How do you grip a surface that is part grease, part amide and part acid? This helical site on a FAM136A-like protein from Veneridae clams sets hydrophobic side chains among glutamines and carboxylates, so an antibody has to cover the oily parts without stranding the polar ones. All the structures and effects described here come from a structure prediction model, and real binding may differ.

Target sequence: MEEISDRVQKATTKIFTELDRDLIRQMQGDMHRCSAKCCDVKTSGLDDVQRCVENCSIPLTQAQNFMQQEVENFQDRLNRCAKDCQDKLRDNLPSTPAESQMVQFRKELESCVSSCADDHIRKLPDLAKRLKSNISSMK

Starting antibody Fv: VH: EVQLVESGGGLVKPGGSLRLSCAASGYLFLFFQIHWVRQAPGKGLEWIGYIFPYNGTPHYNEKFKTRFTISVDKAKNSAYLQMNSLRAEDTAVYYCTRLRLSHKSFDYWGQGTLVTVSS VL: DIQMTQSPSSLSASVGDRVTITCRASEDIYKALAWYQQKPGKVPKLLIYDASTLHTGVPSRFSGTGSGTDYTLTISSLQPEDVATYFCQQAKSLPFTFGQGTKLEIK

The two are predicted to dock like this:
């Protein structure tokens, strides 16, 4: 189970590290440049400058929230797949399973969960494409 | 399933130090903030701080910033709370908990570990 | 820091009663509010987030409402297993802060 978890975490980390390098850092730079312009307005009140600076963060905040929501959704889907494995295999166990039956159950469960992980890792390039497309449209 | 397990609590004298551990499993550890919250016996809940394992950056309630340090070991899927210069008022059950950021709420809690600071 | 004030600090009610617990923030928290249930000797469990959204697996007799500074947790028909202390928590800004708790007992 730890090997399976490591595989999924490495695959997801690669995707989000590339997204940070390729897109999010530029958006953060844009936010800071926007905030600097807010401070150049000498006739604005203190509250007006603060509101201007807050508005500059909206595109980056939207992108970060979208990324986090997609990570959480990915985790939820993977968890549901793994739980389905457990439920299906438990339904085939007798009420008092022998040790050999528990050994086979654990082996089959690990295989089923590994298949869940592989299936979801295979979808990560499509997820990455959607993330880049949606975040690029945020201004 | 998601599990958080605290350990490292115990009895310590005032001025002493203690390191708490939070072992996480069943989810993408790097992408969820781990928060530390404590509860003094018979009292309410007090937020200590958090760490985001992805970038390793901790944030603290100012009350604890000089005495407590939060860290993470990504290889072990674990977070730590190093507590120094302990005082009697630090006696509490210490929880690690996971933040679901899109919901702005703590969706999984460990069972807690008791820290008792007494002469 | 945002202060969270719960009321009442304790209450007793009968099975089947409608129970209301309130939480007031010292400033607008924009519905960034969660409710937790802590049964005796147990850890806190999330009931409601975003002021009104029920967490997965929480019975429908629990509901939340509110905006601005004033928020309410309601149990529409109290059950014996609802004996617990209830906490609100604001998630608008750090440090996150909790109400002092409301202890709910059955008469």
């Amino acid at each position: 189970m730890e090997e399976i978890s490591d595989r999924v975490q490495k695959a997801t980390t690669k995707i989000f590290t590339e997204l940070d390098r390729d897109l999010i850092r530029q958006m953060q730079g844009d936010m800071h440049r926007c905030s600097a312009k807010c401070c150049d307005v000498k006739t604005s009140g203190l509250d007006d400058v603060q509101r201007c600076v807050e508005n500059c963060s909206i595109p980056l905040t939207q992108a970060q929230n979208f990324m986090q929501q997609e990570v959480e959704n990915f985790q939820d889907r993977l968890n549901r797949c793994a739980k389905d494995c457990q439920d299906k295999l438990r339904d085939n166990l007798p009420s008092t399973p022998a040790e050999s039956q528990m050994v086979q159950f654990r082996k089959e469960l690990e295989s089923c969960v590994s298949s869940c992980a592989d299936d979801h890792i295979r979808k990560l390039p499509d997820l990455a494409k959607r993330l880049k497309s949606n975040i690029s449209s945020m201004k | 399933e998601v599990q958080l397990v605290e350990s490292g609590g115990g009895l310590v004298k005032p001025g002493g130090s203690l390191r708490l551990s939070c072992a996480a499993s069943g989810y993408l550890f790097l992408f969820f903030q781990i928060h530390w919250v404590r509860q003094a016996p018979g009292k309410g809940l007090e937020w200590i701080g958090y760490i985001f394992p992805y970038n390793g950056t901790p944030h603290y309630n100012e009350k604890f910033k000089t005495r407590f340090t939060i860290s993470v070991d990504k290889a072990k899927n674990s977070a730590y709370l190093q507590m120094n210069s302990l005082r009697a008022e630090d006696t509490a059950v210490y929880y690690c908990t996971r933040l679901r950021l899109s919901h702005k709420s703590f969706d999984y809690w460990g069972q807690g570990t008791l820290v008792t600071v007494s002469s | 820091d945002i202060q969270m004030t719960q009321s009442p600090s304790s209450l007793s009610a009968s099975v089947g009663d409608r129970v209301t617990i309130t939480c007031r923030a010292s400033e607008d928290i924009y519905k960034a509010l969660a409710w937790y249930q802590q049964k005796p000797g147990k850890v806190p469990k999330l009931l409601i987030y975003d002021a009104s959204t029920l967490h997965t697996g929480v019975p429908s007799r629990f509901s939340g409402t509110g905006s601005g500074t004033d928020y309410t947790l309601t149990i529409s028909s109290l059950q014996p297993e609802d004996v617990a202390t209830y906490f609100c928590q604001q998630a608008k800004s750090l440090p996150f802060t909790f109400g002092q708790g409301t202890k709910l007992e059955i008469k």

Numbering runs sequentially along each chain. At the start, the heavy-chain CDR-H1 loop lay against target residues including T12, F16, V71 and Q75, while CDR-H3 met the acidic pair E72 and D76. Each trial made one or more swaps in the template, the best design up to that point.

Introducing heavy-chain F29G left predicted binding about the same. The phenylalanine's contact had been a backbone hydrogen bond to the target's Q9, and glycine made no steady contact. The pose shifted, with heavy-chain L28 losing some contacts while Y27 and F32 gained others, which may have evened things out. The template stayed as it was.

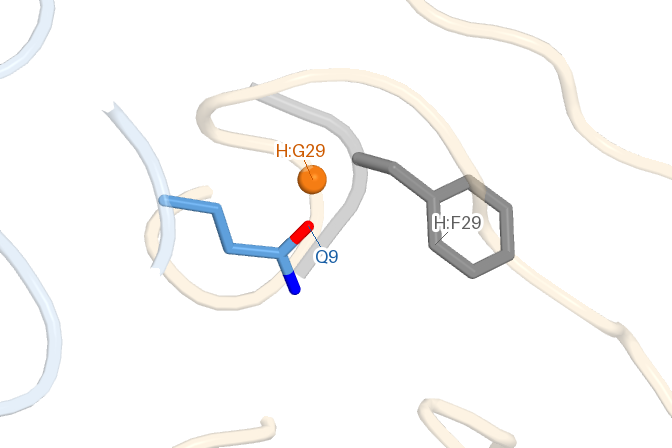
Heavy-chain F29G beside the target's Q9, with the old side chain in gray, the new one in orange and target residues in blue. In every panel, a dashed line is a polar contact in that particular model; a bond that most other predictions lack is treated as absent in the text.

With heavy-chain L28I+R100D+L101T, predicted binding deteriorated sharply relative to the template. The model could not place the variant with confidence. L28 had covered a broad target patch including V71 and F74, L101 had rested on the target's Q68, and R100 had formed salt bridges with its E72 and D76. An aspartate facing two acids is the obvious suspect, though the three swaps could not be separated.

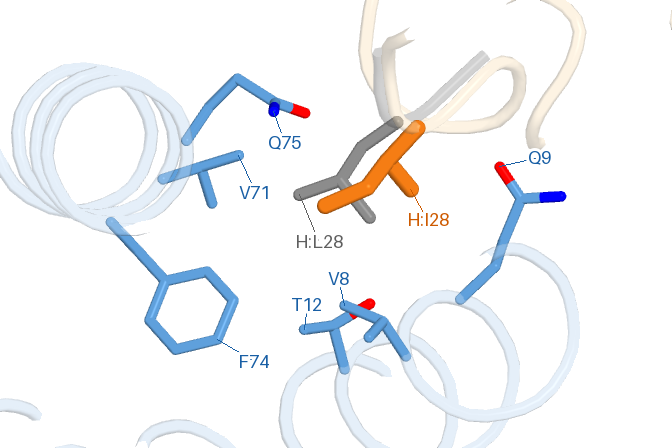
Heavy-chain L28I, laid onto the template's pose, with target V8, Q9, T12, V71, F74 and Q75.

Taken alone, heavy-chain R100K looked likely to bind far less tightly than the template. Lysine kept the positive charge, yet no reliable pose emerged. Arginine's flat guanidinium group reaches farther and offers more hydrogen bonds, which may be what spanning the target's E72 and D76 requires.

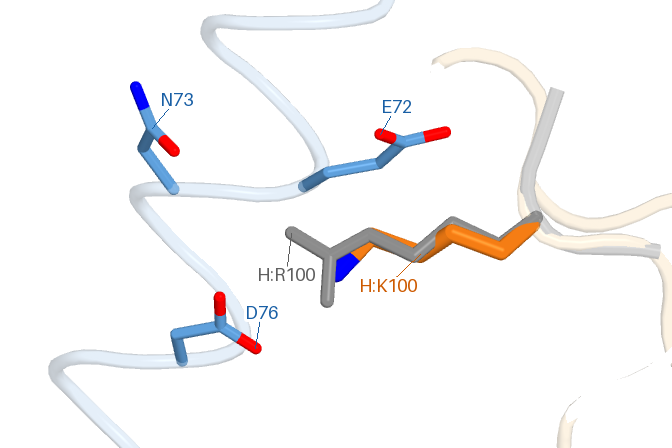
Heavy-chain R100K, laid onto the template's pose, near target E72, N73 and D76.

As a result of heavy-chain L30T+L101H+S102Y, computed affinity fell steeply. L30 had touched the target's T13, while L101 and S102 both hydrogen-bonded to its E72. Two new rings may have crowded CDR-H3, but with the pose uncertain, that remained a guess.

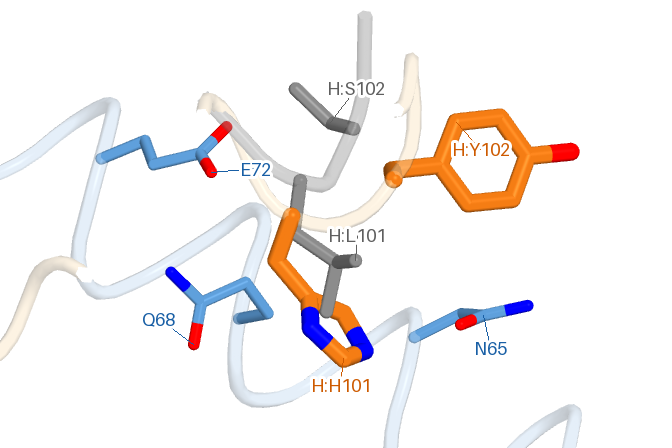
Heavy-chain S102Y and L101H, laid onto the template's pose, with target N65, Q68 and E72.

Introducing heavy-chain S102A lowered predicted binding. Serine had bonded to the target's E72 through both its hydroxyl and its backbone, whereas alanine only grazed Q69 and E72 on the target. Removing one oxygen cost both bonds, suggesting that a polar side chain helps seat the loop against this acidic patch.

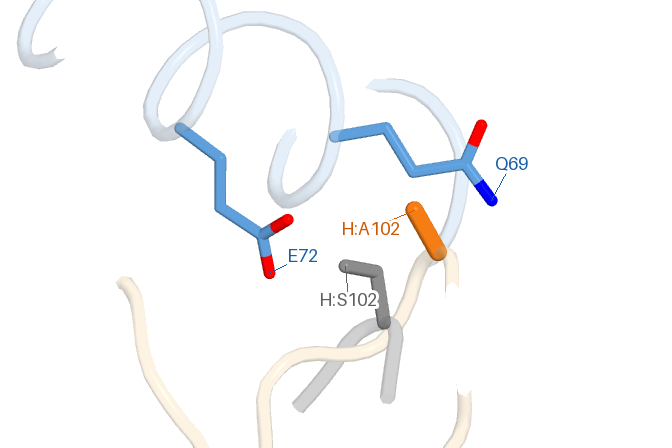
Heavy-chain S102A beside target Q69 and E72.

With heavy-chain L28M, modelled binding improved, and the variant became the template. Leucine had packed against the target's V8, Q9, T12, V71, F74 and Q75, with a backbone bond to Q75. Methionine kept just T12 and V71, so the local contacts did not explain the gain. It may have arisen nearby, where heavy-chain F31 reached the target's M67 and heavy-chain Q33 formed hydrogen bonds to its N65 and Q68.

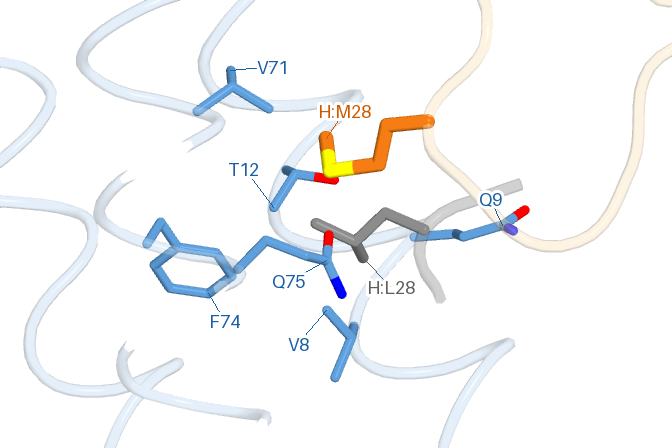
Heavy-chain L28M among target V8, Q9, T12, V71, F74 and Q75.

The heavy-chain R100K+L101S variant was expected to bind much more weakly than this template. Again there was no trustworthy pose. Serine has little surface to offer the target's N65, Q68 and Q69, where leucine had lain, but the lysine had already caused a comparable drop by itself.

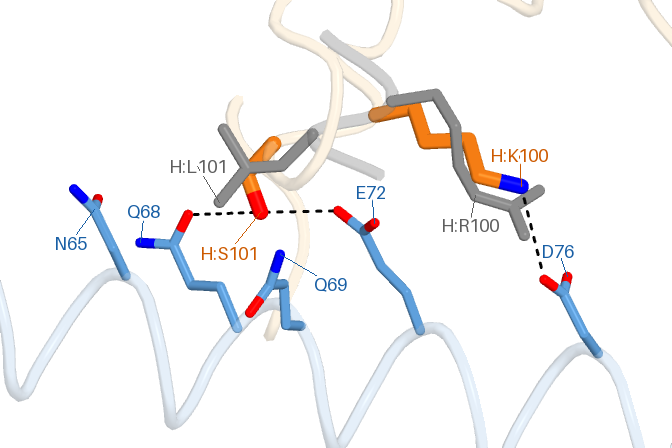
Heavy-chain L101S and R100K with target N65, Q68, Q69, E72 and D76.

As a result of heavy-chain N55L+L101V, predicted affinity increased, and both swaps were carried forward. In CDR-H2, N55 had hydrogen-bonded to the target's Q28 and Q64, and leucine instead packed against its L60 and Q64. Valine at 101 gave up the target's Q69 but kept N65, Q68 and the backbone bond to E72. Heavy-chain Y50 also gained a hydrogen bond to the target's Q64. Trading exposed polar bonds for hydrophobic burial plausibly helped, although neither swap was tested alone.

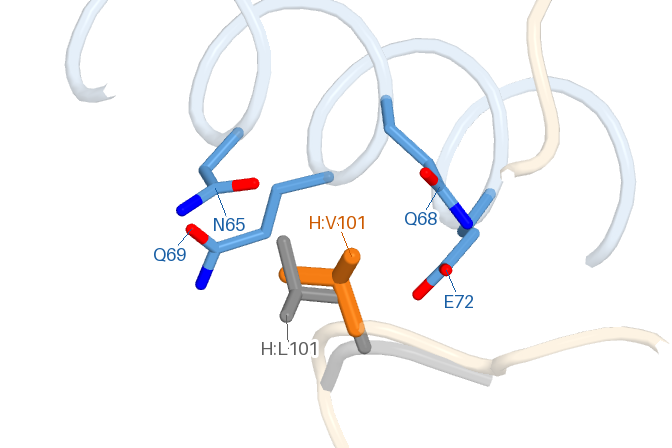
Heavy-chain L101V with target N65, Q68, Q69 and E72.

Introducing heavy-chain F31L+Q33F+L99I greatly weakened predicted binding. The smaller leucine at 31 still met the target's F16 but lost V71. Phenylalanine at 33 lay against the target's Q64 and N65, but could not reproduce glutamine's side-chain hydrogen bonds to N65 and Q68. Isoleucine at 99 preserved the backbone bond to the target's Q68, so the two CDR-H1 swaps seemed the likelier causes.

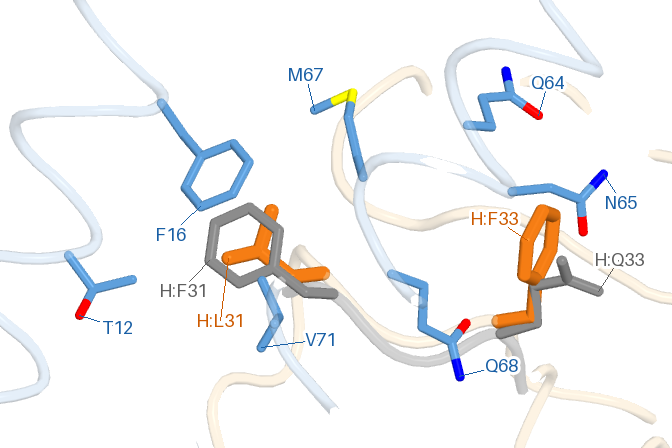
Heavy-chain Q33F and F31L with target residues including F16, Q64, N65, Q68 and V71.

With heavy-chain F32A+L55P, computed binding declined relative to the template. The ring of F32 had stretched across the target's Q68, E72 and Q75, while alanine merely brushed Q68. Proline at 55 exchanged the target's hydrophobic L60 for its polar Q28. Either loss of packing could have contributed.

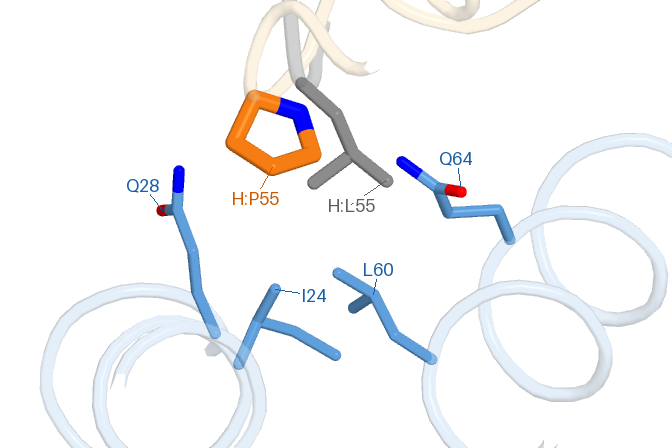
Heavy-chain L55P with target I24, Q28, L60 and Q64.

The heavy-chain Y27I+L99F+V101K variant was predicted to bind far less tightly. Isoleucine at 27 reached the target's S5, and lysine at 101 kept valine's contacts while adding a hydrogen bond to its N65. However, phenylalanine at 99 lost the backbone bond to the target's Q68, and heavy-chain Q33 lost bonds to both N65 and Q68. The larger side chains may have unsettled this central polar network.

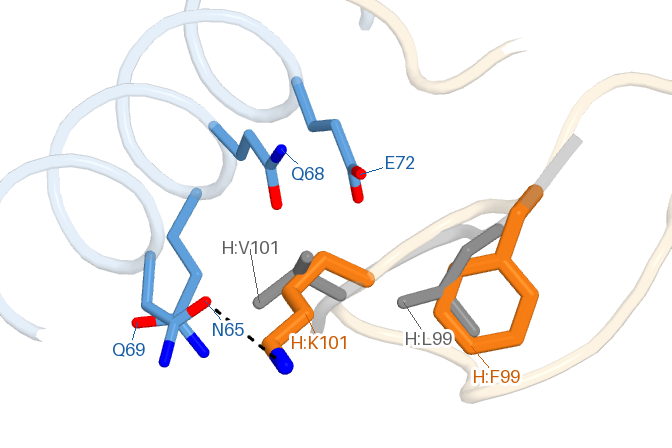
Heavy-chain V101K and L99F with target N65, Q68, Q69 and E72.

As a result of heavy-chain F31W+F32L, modelled affinity dropped heavily. Tryptophan at 31 added the target's M67 to F16 and V71, but leucine at 32 retained only the target's Q68, letting go of E72 and Q75. The missing ring at 32 may have mattered, or the bulkier ring at 31 may have displaced its neighbors.

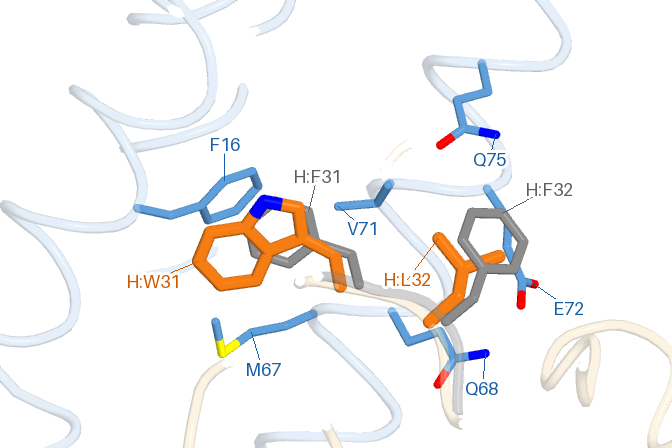
Heavy-chain F32L and F31W with target F16, M67, Q68, V71, E72 and Q75.

Introducing heavy-chain F52M+Y54E reduced predicted binding. F52 had packed against the target's Q64, M67 and Q68, and methionine made only glancing contact. Y54 had covered the target's F16, I24 and M67, with hydrogen bonds to the backbone of F16 and D20. Glutamate abandoned that patch and put a negative charge beside the target's D20, so lost packing and repulsion were both plausible causes.

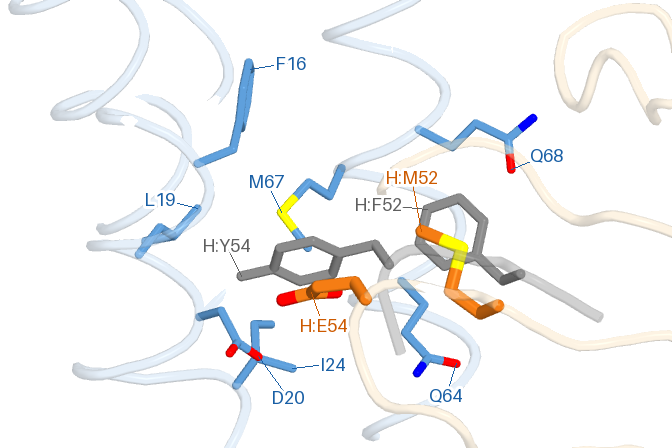
Heavy-chain Y54E and F52M with target residues including F16, D20, I24, Q64, M67 and Q68.

With heavy-chain S102K, predicted binding was essentially unchanged, and the template kept its serine. Lysine gave up the hydroxyl's bond to the target's E72 but held the backbone bond, adding a hydrogen bond to N73 and a salt bridge to D76. Unlike alanine, it supplied replacement polar contacts, which apparently compensated without bringing a net gain.

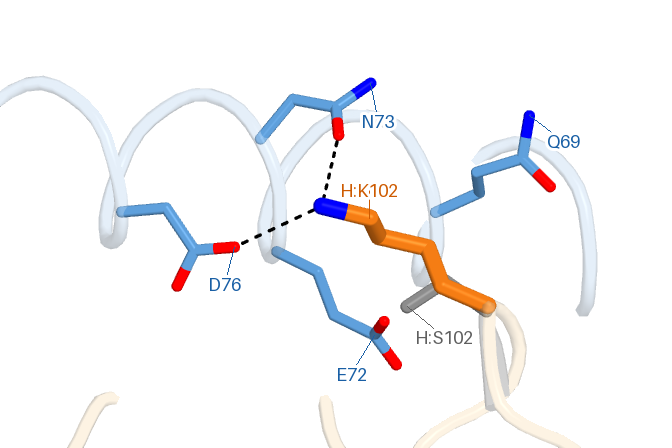
Heavy-chain S102K with target Q69, E72, N73 and D76.

Taken alone, heavy-chain F32W was expected to bind about as tightly as the template, and it was not carried forward. Tryptophan stayed against the target's E72 and hydrogen-bonded to Q75, while losing phenylalanine's packing on Q68. Together with the alanine and leucine variants, this hinted that the position suits a broad aromatic face.

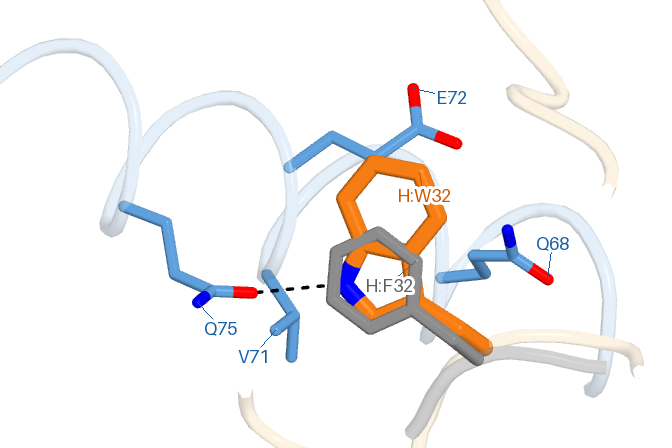
Heavy-chain F32W with target Q68, V71, E72 and Q75.

As a result of heavy-chain M28L+F31Y+Y54F, predicted affinity rose, and all three swaps were kept. Leucine, back at 28, held methionine's current contacts with the target's V71, F74 and Q75, and regained Q9 and the backbone bond to Q75. Tyrosine at 31 sat on the target's F16 and V71 as phenylalanine had. Phenylalanine at 54 shed tyrosine's hydrogen bonds and the target's I24 but stayed on F16 and M67. No swap could be credited individually, and the earlier gain from L28M suggested that the preference at 28 depends on its surroundings.

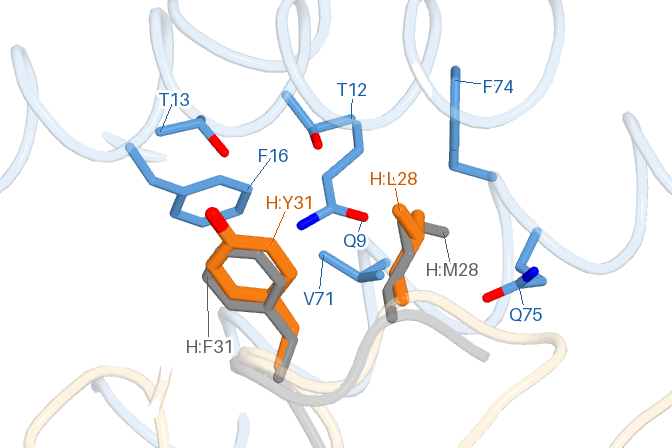
Heavy-chain M28L and F31Y with target residues including Q9, F16, V71, F74 and Q75.

That variant was the best overall, with a confidently modelled interface and far better predicted binding than the start. It differed by heavy-chain F31Y+Y54F+N55L+L101V, with the light-chain sequence untouched.

Final design: VH: EVQLVESGGGLVKPGGSLRLSCAASGYLFLYFQIHWVRQAPGKGLEWIGYIFPFLGTPHYNEKFKTRFTISVDKAKNSAYLQMNSLRAEDTAVYYCTRLRVSHKSFDYWGQGTLVTVSS VL: DIQMTQSPSSLSASVGDRVTITCRASEDIYKALAWYQQKPGKVPKLLIYDASTLHTGVPSRFSGTGSGTDYTLTISSLQPEDVATYFCQQAKSLPFTFGQGTKLEIK

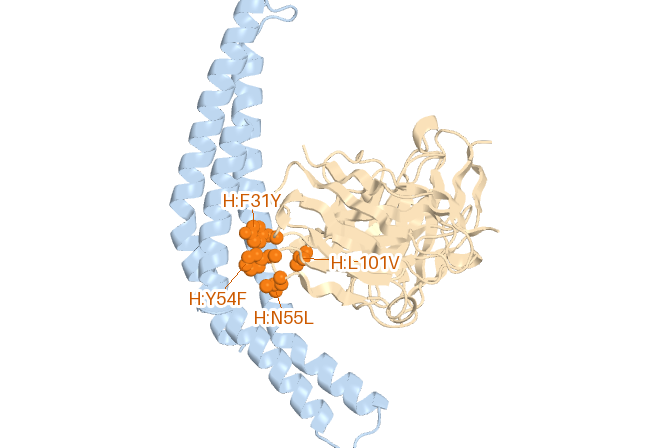
The final complex, with the target in pale blue, the antibody in pale orange and side chains that differ from the start as orange spheres.

For this target, the predictions favor hydrophobic packing around a preserved polar core. On the oily side, that means leucine or methionine at heavy-chain 28 against the target's V71 and F74, phenylalanine or tyrosine at 31 against its F16 and V71, rings at 52 and 54 around its M67, and leucine at 55 on its L60. On the polar side, they favor heavy-chain Q33, Y50 and the backbone of L99 bonding to the target's Q64, N65 and Q68, with an aromatic at 32 and a compact aliphatic at 101 alongside. The target's E72 and D76 call for arginine at heavy-chain 100 and a hydrogen-bond donor, serine or lysine, at 102.

The clearest things to avoid, by these predictions, are lysine at heavy-chain 100 and alanine at 102, each tested alone. Acids facing the target's acids, loss of the rings at heavy-chain 31, 32 or 52, and added bulk at 33, 99 or 101 also looked unfavorable, though that evidence came only from combined swaps.